# Fitting a minibinder to a protein-tyrosine-phosphatase

Let us begin with the surface our binder covers, on a protein-tyrosine-phosphatase from Allisonella. It combines loops and stretches of helix, with a patch of methionine, isoleucine and leucine side chains and several charged residues nearby.

Here is the target: MKSILFVTYGDSFRPPMALYILGHLAKDEGIELAVDSAHVKDGVGEPVTEKAITTLARYGIEGGTEYCSQMEWNMYDIYDFIVYMDDAARWPLFKIIGGDPDDKVHCFSEFMGMKGTIINPELTRDYDLSFKIQKAACEKILELIRGTRNE

And here is the starting binder, 91 residues long: DADIENFPVELEKDGYTAKVYLLRKEDLEEFMGQKIDTPGEYGLVAFIFDKNDNVIYFRGMPLPEEVRTLEDKKKAALAFAKKVIEEVKNQ

Predicted starting complex, target first:
Amino acid sequence: MKSILFVTYGDSFRPPMALYILGHLAKDEGIELAVDSAHVKDGVGEPVTEKAITTLARYGIEGGTEYCSQMEWNMYDIYDFIVYMDDAARWPLFKIIGGDPDDKVHCFSEFMGMKGTIINPELTRDYDLSFKIQKAACEKILELIRGTRNE
Amino acid sequence: DADIENFPVELEKDGYTAKVYLLRKEDLEEFMGQKIDTPGEYGLVAFIFDKNDNVIYFRGMPLPEEVRTLEDKKKAALAFAKKVIEEVKNQ
Repeated sequence: MKSILFVTYGDSFRPPMALYILGHLAKDEGIELAVDSAHVKDGVGEPVTEKAITTLARYGIEGGTEYCSQMEWNMYDIYDFIVYMDDAARWPLFKIIGGDPDDKVHCFSEFMGMKGTIINPELTRDYDLSFKIQKAACEKILELIRGTRNE
Repeated sequence: DADIENFPVELEKDGYTAKVYLLRKEDLEEFMGQKIDTPGEYGLVAFIFDKNDNVIYFRGMPLPEEVRTLEDKKKAALAFAKKVIEEVKNQ
């Protein structure tokens, strides 16, 4: 069973969407996958936004109000993939884990073959766009996992 | 900013749809993951959709300081949309 950790600085809409989208897609295909999320900001993270939950529901995905874990140094060895979703998370993540000797750390957009991060849906006022971007990336992640599983 | 609220600018061309958003420069820097050392205060982000409504590409660019009015920002956005669609077609 493969495991993935989505990482942000501390926002409450991008990791929750990715978490539930990938979990939903994996369940639909009967793929066993552990999916978690964490924040690199010190302290208690923010709850999942109502807009993220509502958007997921429009696409038939039941989302929860689950809370992101605080990223800790020992989590590096737990997950097969560590995927950061925003630029603000990148440097603190590497500071916490001390490096990436096993080449586990990826930018979320990298799975779409692009540069940049996932745009904050507050800036676009378009949560459906955020969903579509994240779904496209999650489908690519799942394709990769299917490939390694079939080997 | 009232100009931001007049976005996205949309273009359908050659089987693709482009949606182009206006952002403040600092938000564009967050999107691109790098500092932008130009005098303008704004930038553009384009998202490209295929005919099945899948997002297949996105790209950002800073706006020159000379692009000041909403009308000129929208003209720049349409030009960017056309350019990015051509990039997608060539890949």

The binder's strands lie against target M112, M114, I119, L129 and I133, while its second helix reaches target T117 and L123. Binder K19 and D53 form salt bridges with target D126 and K132, respectively.

Every structure and binding effect we discuss is computed, not measured. Substitutions are always in the binder, and each mutant is compared with its parent, the best design so far.

## K19R and E30N

K19, on the second strand, pairs with target D126. E30, on the second helix, hydrogen-bonds to target T117 and the backbone of D87, but sits near the negative charges of target D86 and D87.

With both replaced, the modelled interface deteriorates, so we keep the starting design. R19 retains the salt bridge but lies near the positive target K132, and N30 only grazes T117. Either the new repulsion or the lost hydrogen bonds could be responsible.

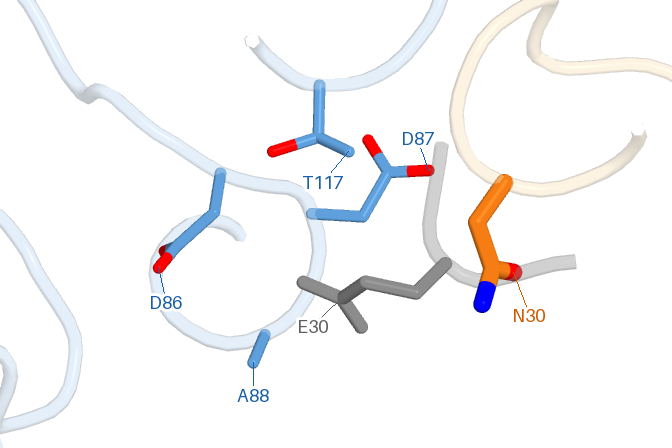
E30N beside target D86, D87 and T117, with the old side chain gray, the new one orange and target residues blue, as in all close-ups. These views use one predicted model apiece and draw its polar contacts as dashes; the discussion ignores those that don't recur across predictions.

## M32R

M32, in the second helix, makes only glancing contact with target G116. Arginine here is predicted to improve binding, and this mutant becomes the parent.

R32 touches G116 just as lightly, so the contacts offer no explanation. A charged side chain may simply suit this position at the interface's edge.

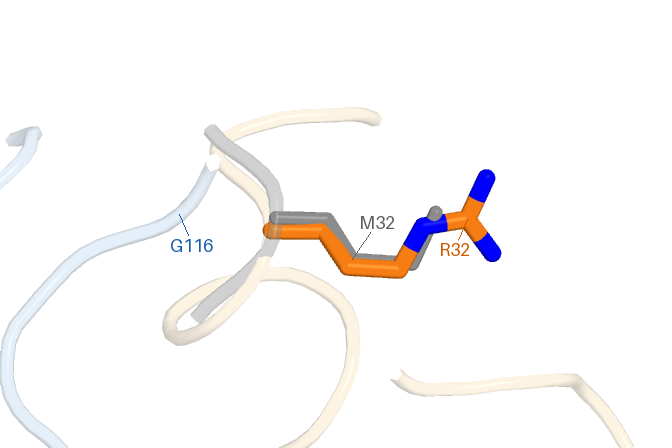
M32R next to target G116.

## I4P

In the first helix, I4 makes a backbone hydrogen bond to target R125. The proline mutant ranks worse and is set aside.

That bond disappears, along with binder K19's salt bridge and binder F31's backbone hydrogen bond to target T117. Proline restricts the backbone, which may disturb how the binder sits.

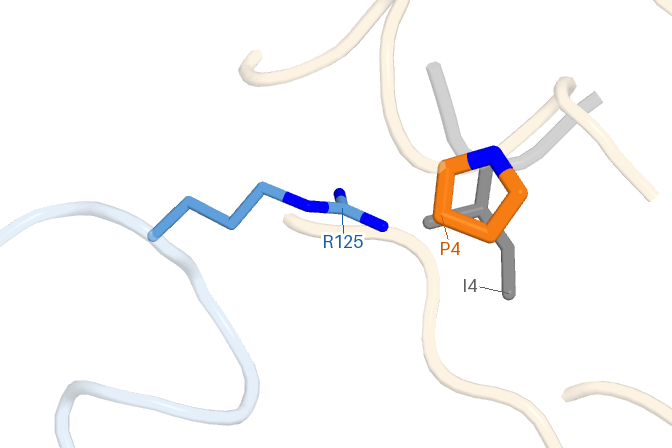
I4P near target R125.

## E5D and F7T

E5 in the first helix and F7 in the following loop both brush target R125. This mutant ranks far worse, and we drop it.

The binder can no longer be placed reliably on the target. Such light contacts hardly account for that; perhaps these residues support the binder's own fold.

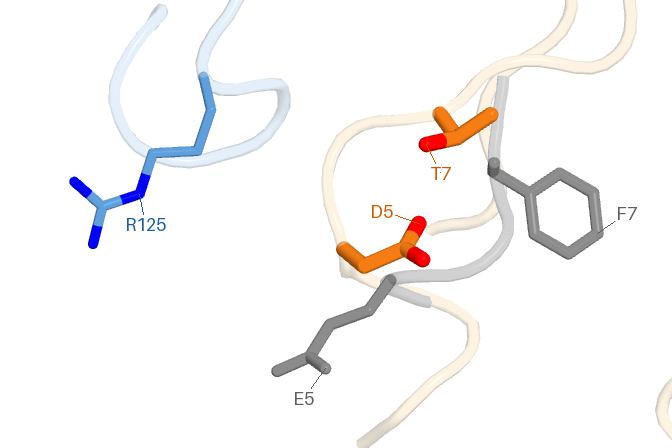
E5D and F7T with target R125.

## E30L and F47M

In this parent, E30 only skims target D87 and T117. F47, on the third strand, nestles against target I119, L129 and I133.

The substitutions are predicted to impair binding severely and are discarded. With no dependable binding arrangement, we have no new contacts to read. Losing a rigid ring from the hydrophobic patch is a plausible cause, but E30L may contribute.

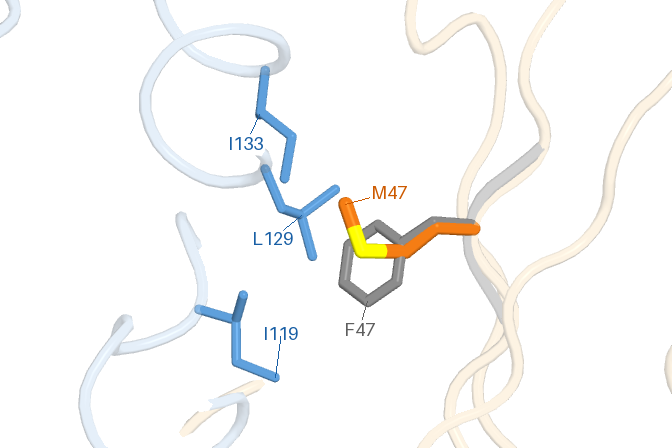
F47M laid onto the earlier design's pose, among target I119, L129 and I133.

## G33A

G33 sits in the loop after the second helix, just reaching target D87. Add a methyl group, and the modelled interface deteriorates sharply, so glycine stays.

A33 grazes target G116. Binder Y21 gains contact with target D126, but binder F31 loses its packing and backbone hydrogen bond with target T117. The loop may need a backbone shape that glycine adopts most easily.

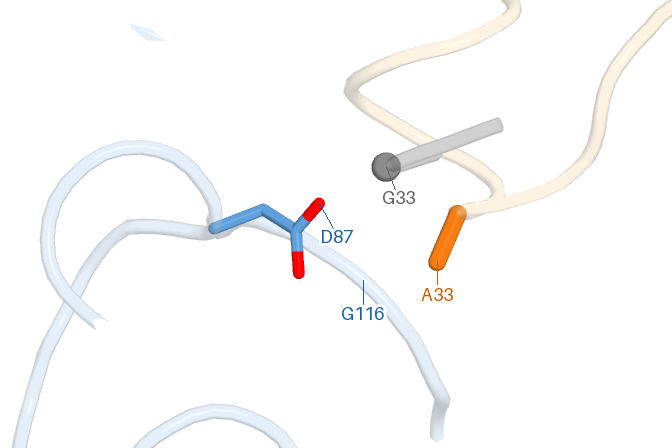
G33A with target D87 and G116.

## Q34E and F58M

The loop residue Q34 has no lasting contact with the target. F58, on the fourth strand, rests on target S109, M112 and M114.

Here the modelled interface improves greatly, and both substitutions enter the parent. E34 likewise makes no steady contact, while M58 keeps M112 and M114 but leaves S109. Binder F31 moves from target T117 and I119 onto M114. A flexible methionine may fit the target's methionines better than a ring, though we cannot separate its effect from that of Q34E.

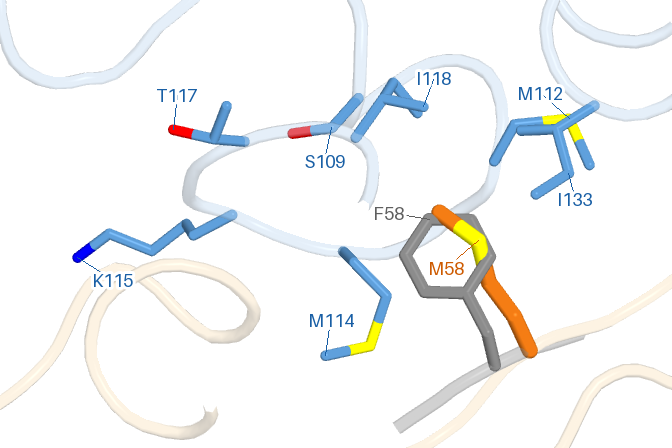
F58M with target residues including S109, M112 and M114.

## G33Q and F49V

G33 now lies lightly against target K115 and G116, and F49, on the third strand, covers target L129. The mutant ranks far worse and goes no further.

The binder shifts: Q33 meets target D87, V49 loses steady contact, and binder F31 and M58 touch target G116. Binder V55 trades target K132 for M114, which F31 leaves. This fits a preference for glycine at 33, although the smaller V49 may also matter.

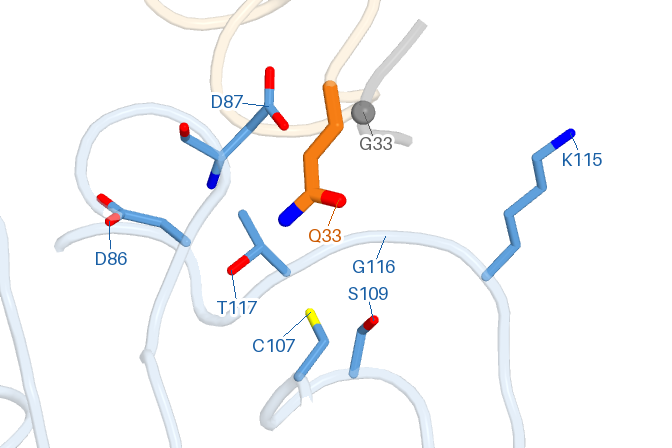
G33Q with target residues including D87, K115 and G116.

## E30S

E30 now shares a backbone-to-backbone hydrogen bond with target T117. Serine is predicted to impair binding, so the parent stands.

The hydrogen bond survives, leaving the result unexplained by contacts. Serine's weaker tendency to form helices is one possibility.

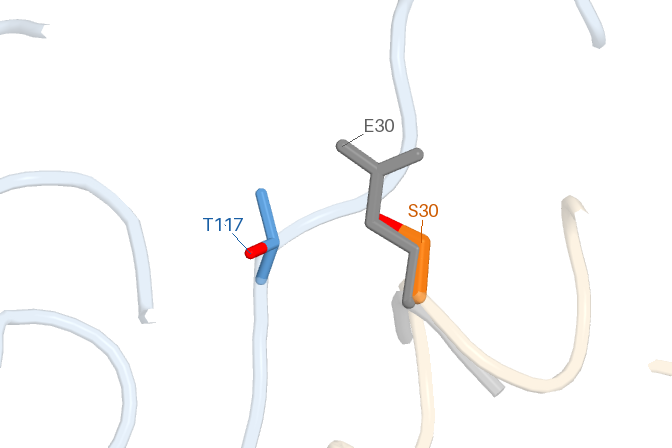
E30S beside target T117.

## F31L and R32Y

These neighbours in the second helix both lean on target M114. When we replace them, the modelled interface deteriorates badly, and neither substitution is kept.

L31 packs against target T117 and I119, with a backbone hydrogen bond to T117, and Y32 turns to target K115. Binder M58 also loses target M112. The new contacts apparently cannot make up for weaker coverage of the methionines.

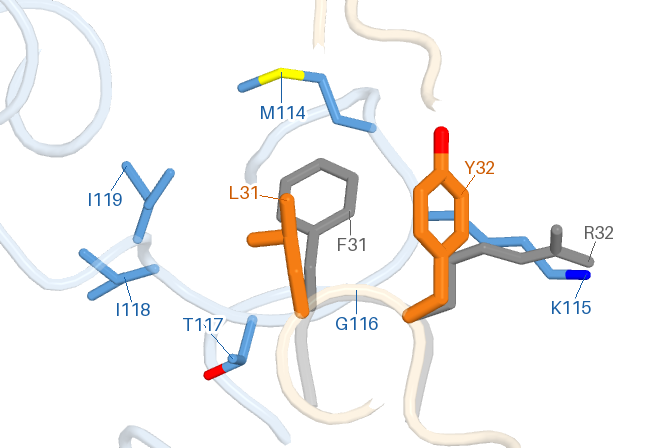
F31L and R32Y with target residues including M114, K115, T117 and I119.

## K13L and V45I

K13, on the first strand, has no consistent target partner, while V45, on the third, just reaches target I119. This pair is predicted to impair binding greatly, and we leave it behind.

Their contacts hardly change, and binder E5 even gains a salt bridge with target R125. Crowding at 45 or a lost surface charge at 13 could be the cost, but the contacts do not tell us.

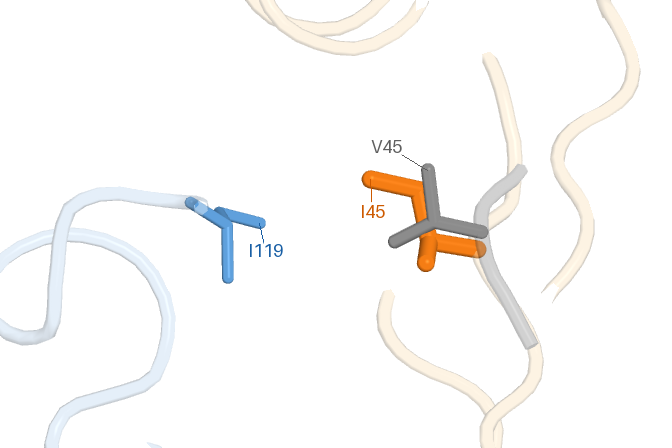
V45I near target I119.

## Y21S and E30D

Y21, on the second strand, lies across target T124 and L129, and E30 holds its backbone bond to target T117. The mutant ranks far worse, leaving the parent unchanged.

No trustworthy bound structure emerges. Serine probably cannot fill the ring's space, and aspartate may weaken the helix.

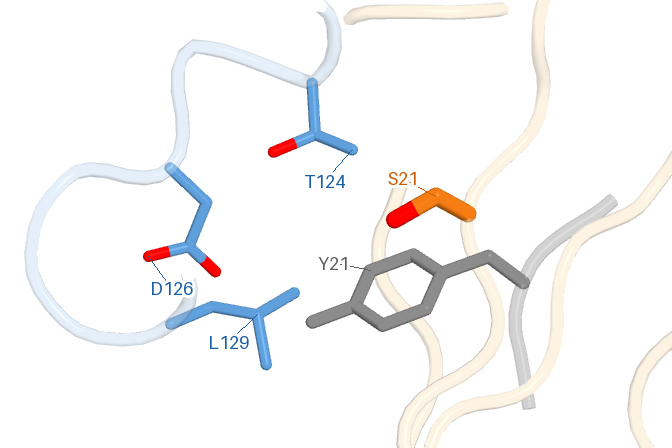
Y21S with target T124, D126 and L129.

## P62I

P62, on the fourth strand, makes no persistent contact with the target. Isoleucine is predicted to impair binding substantially, so we retain proline.

I62 makes none either, which suggests an indirect effect through the binder's shape.

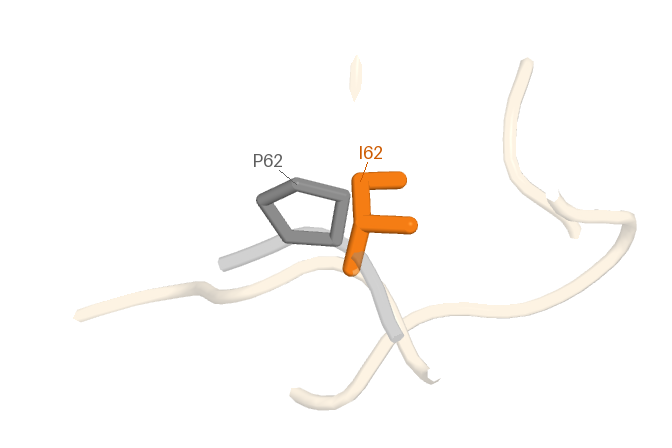
P62I, with no target residue close enough to draw.

## V45A and F49L

On the third strand, V45 skims target I119 and F49 rests on target L129. With both made smaller, the modelled interface improves, and we have a new parent.

A45 still skims I119, while L49 leaves L129 and only brushes target K132. Less bulk may let the sheet settle, but we cannot credit either substitution alone.

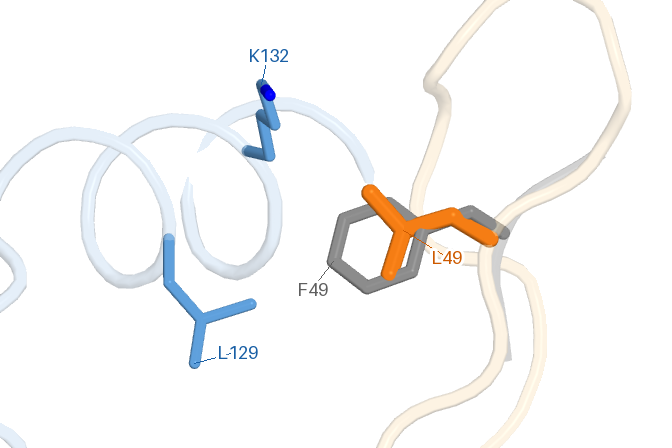
F49L with target L129 and K132.

## I4F and L23I

I4 has no stable target contact in this parent, and L23, on the second strand, presses against target I119. This mutant ranks far worse and is not carried forward.

F4 finds no partner, and I23 keeps I119. Binder Y21 gains a hydrogen bond to target D126 and binder M58 reaches target I133, but binder R32 loses target M114. That loss may matter, though the cause remains uncertain.

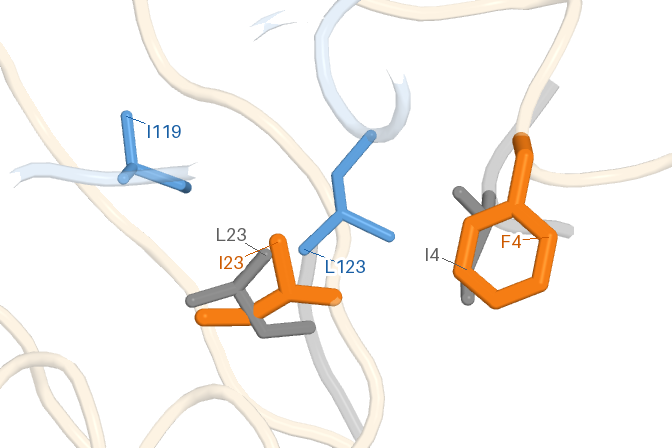
L23I and I4F, with target I119 and L123.

## What this target wants

The best design carries M32R, Q34E, V45A, F49L and F58M. It ranks far better than the start, and its interface is predicted with confidence.

Here is its sequence: DADIENFPVELEKDGYTAKVYLLRKEDLEEFRGEKIDTPGEYGLAAFILDKNDNVIYMRGMPLPEEVRTLEDKKKAALAFAKKVIEEVKNQ

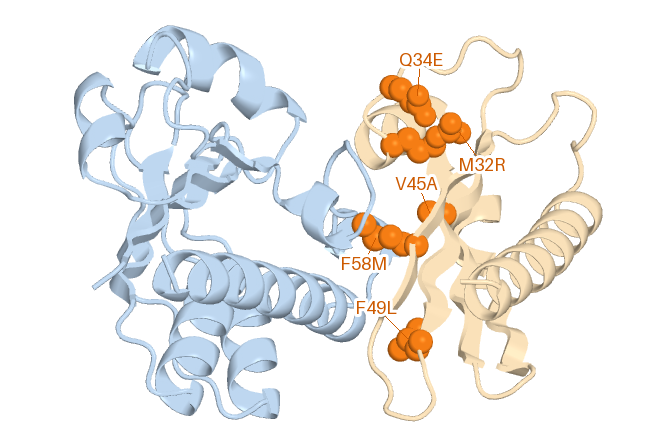
The final complex, with the target pale blue, the binder pale orange and side chains that differ from the start as orange spheres.

The predictions favor broad hydrophobic coverage. Binder F47 sits on target I119, L129 and I133, supported by aromatic Y21 on T124 and L129, and by aliphatic L23 on I119 and V55 on K132 and I133. Flexible M58 covers target M112 and M114, with binder F31 and the long side chain of R32 also meeting M114.

Around this patch, the favored design keeps positive K19 opposite target D126 and negative D53 opposite target K132. Binder D27 rests on target L123, and E30 bonds through its backbone to target T117.

The predictions argue against replacing binder G33 or P62, putting proline at 4, or serine at 30. Less certainly, because those substitutions come in pairs, they favor keeping rings at 21, 31 and 47, a small residue at 45 and leucine at 49. Above all, they caution us against judging a substitution by added contacts alone.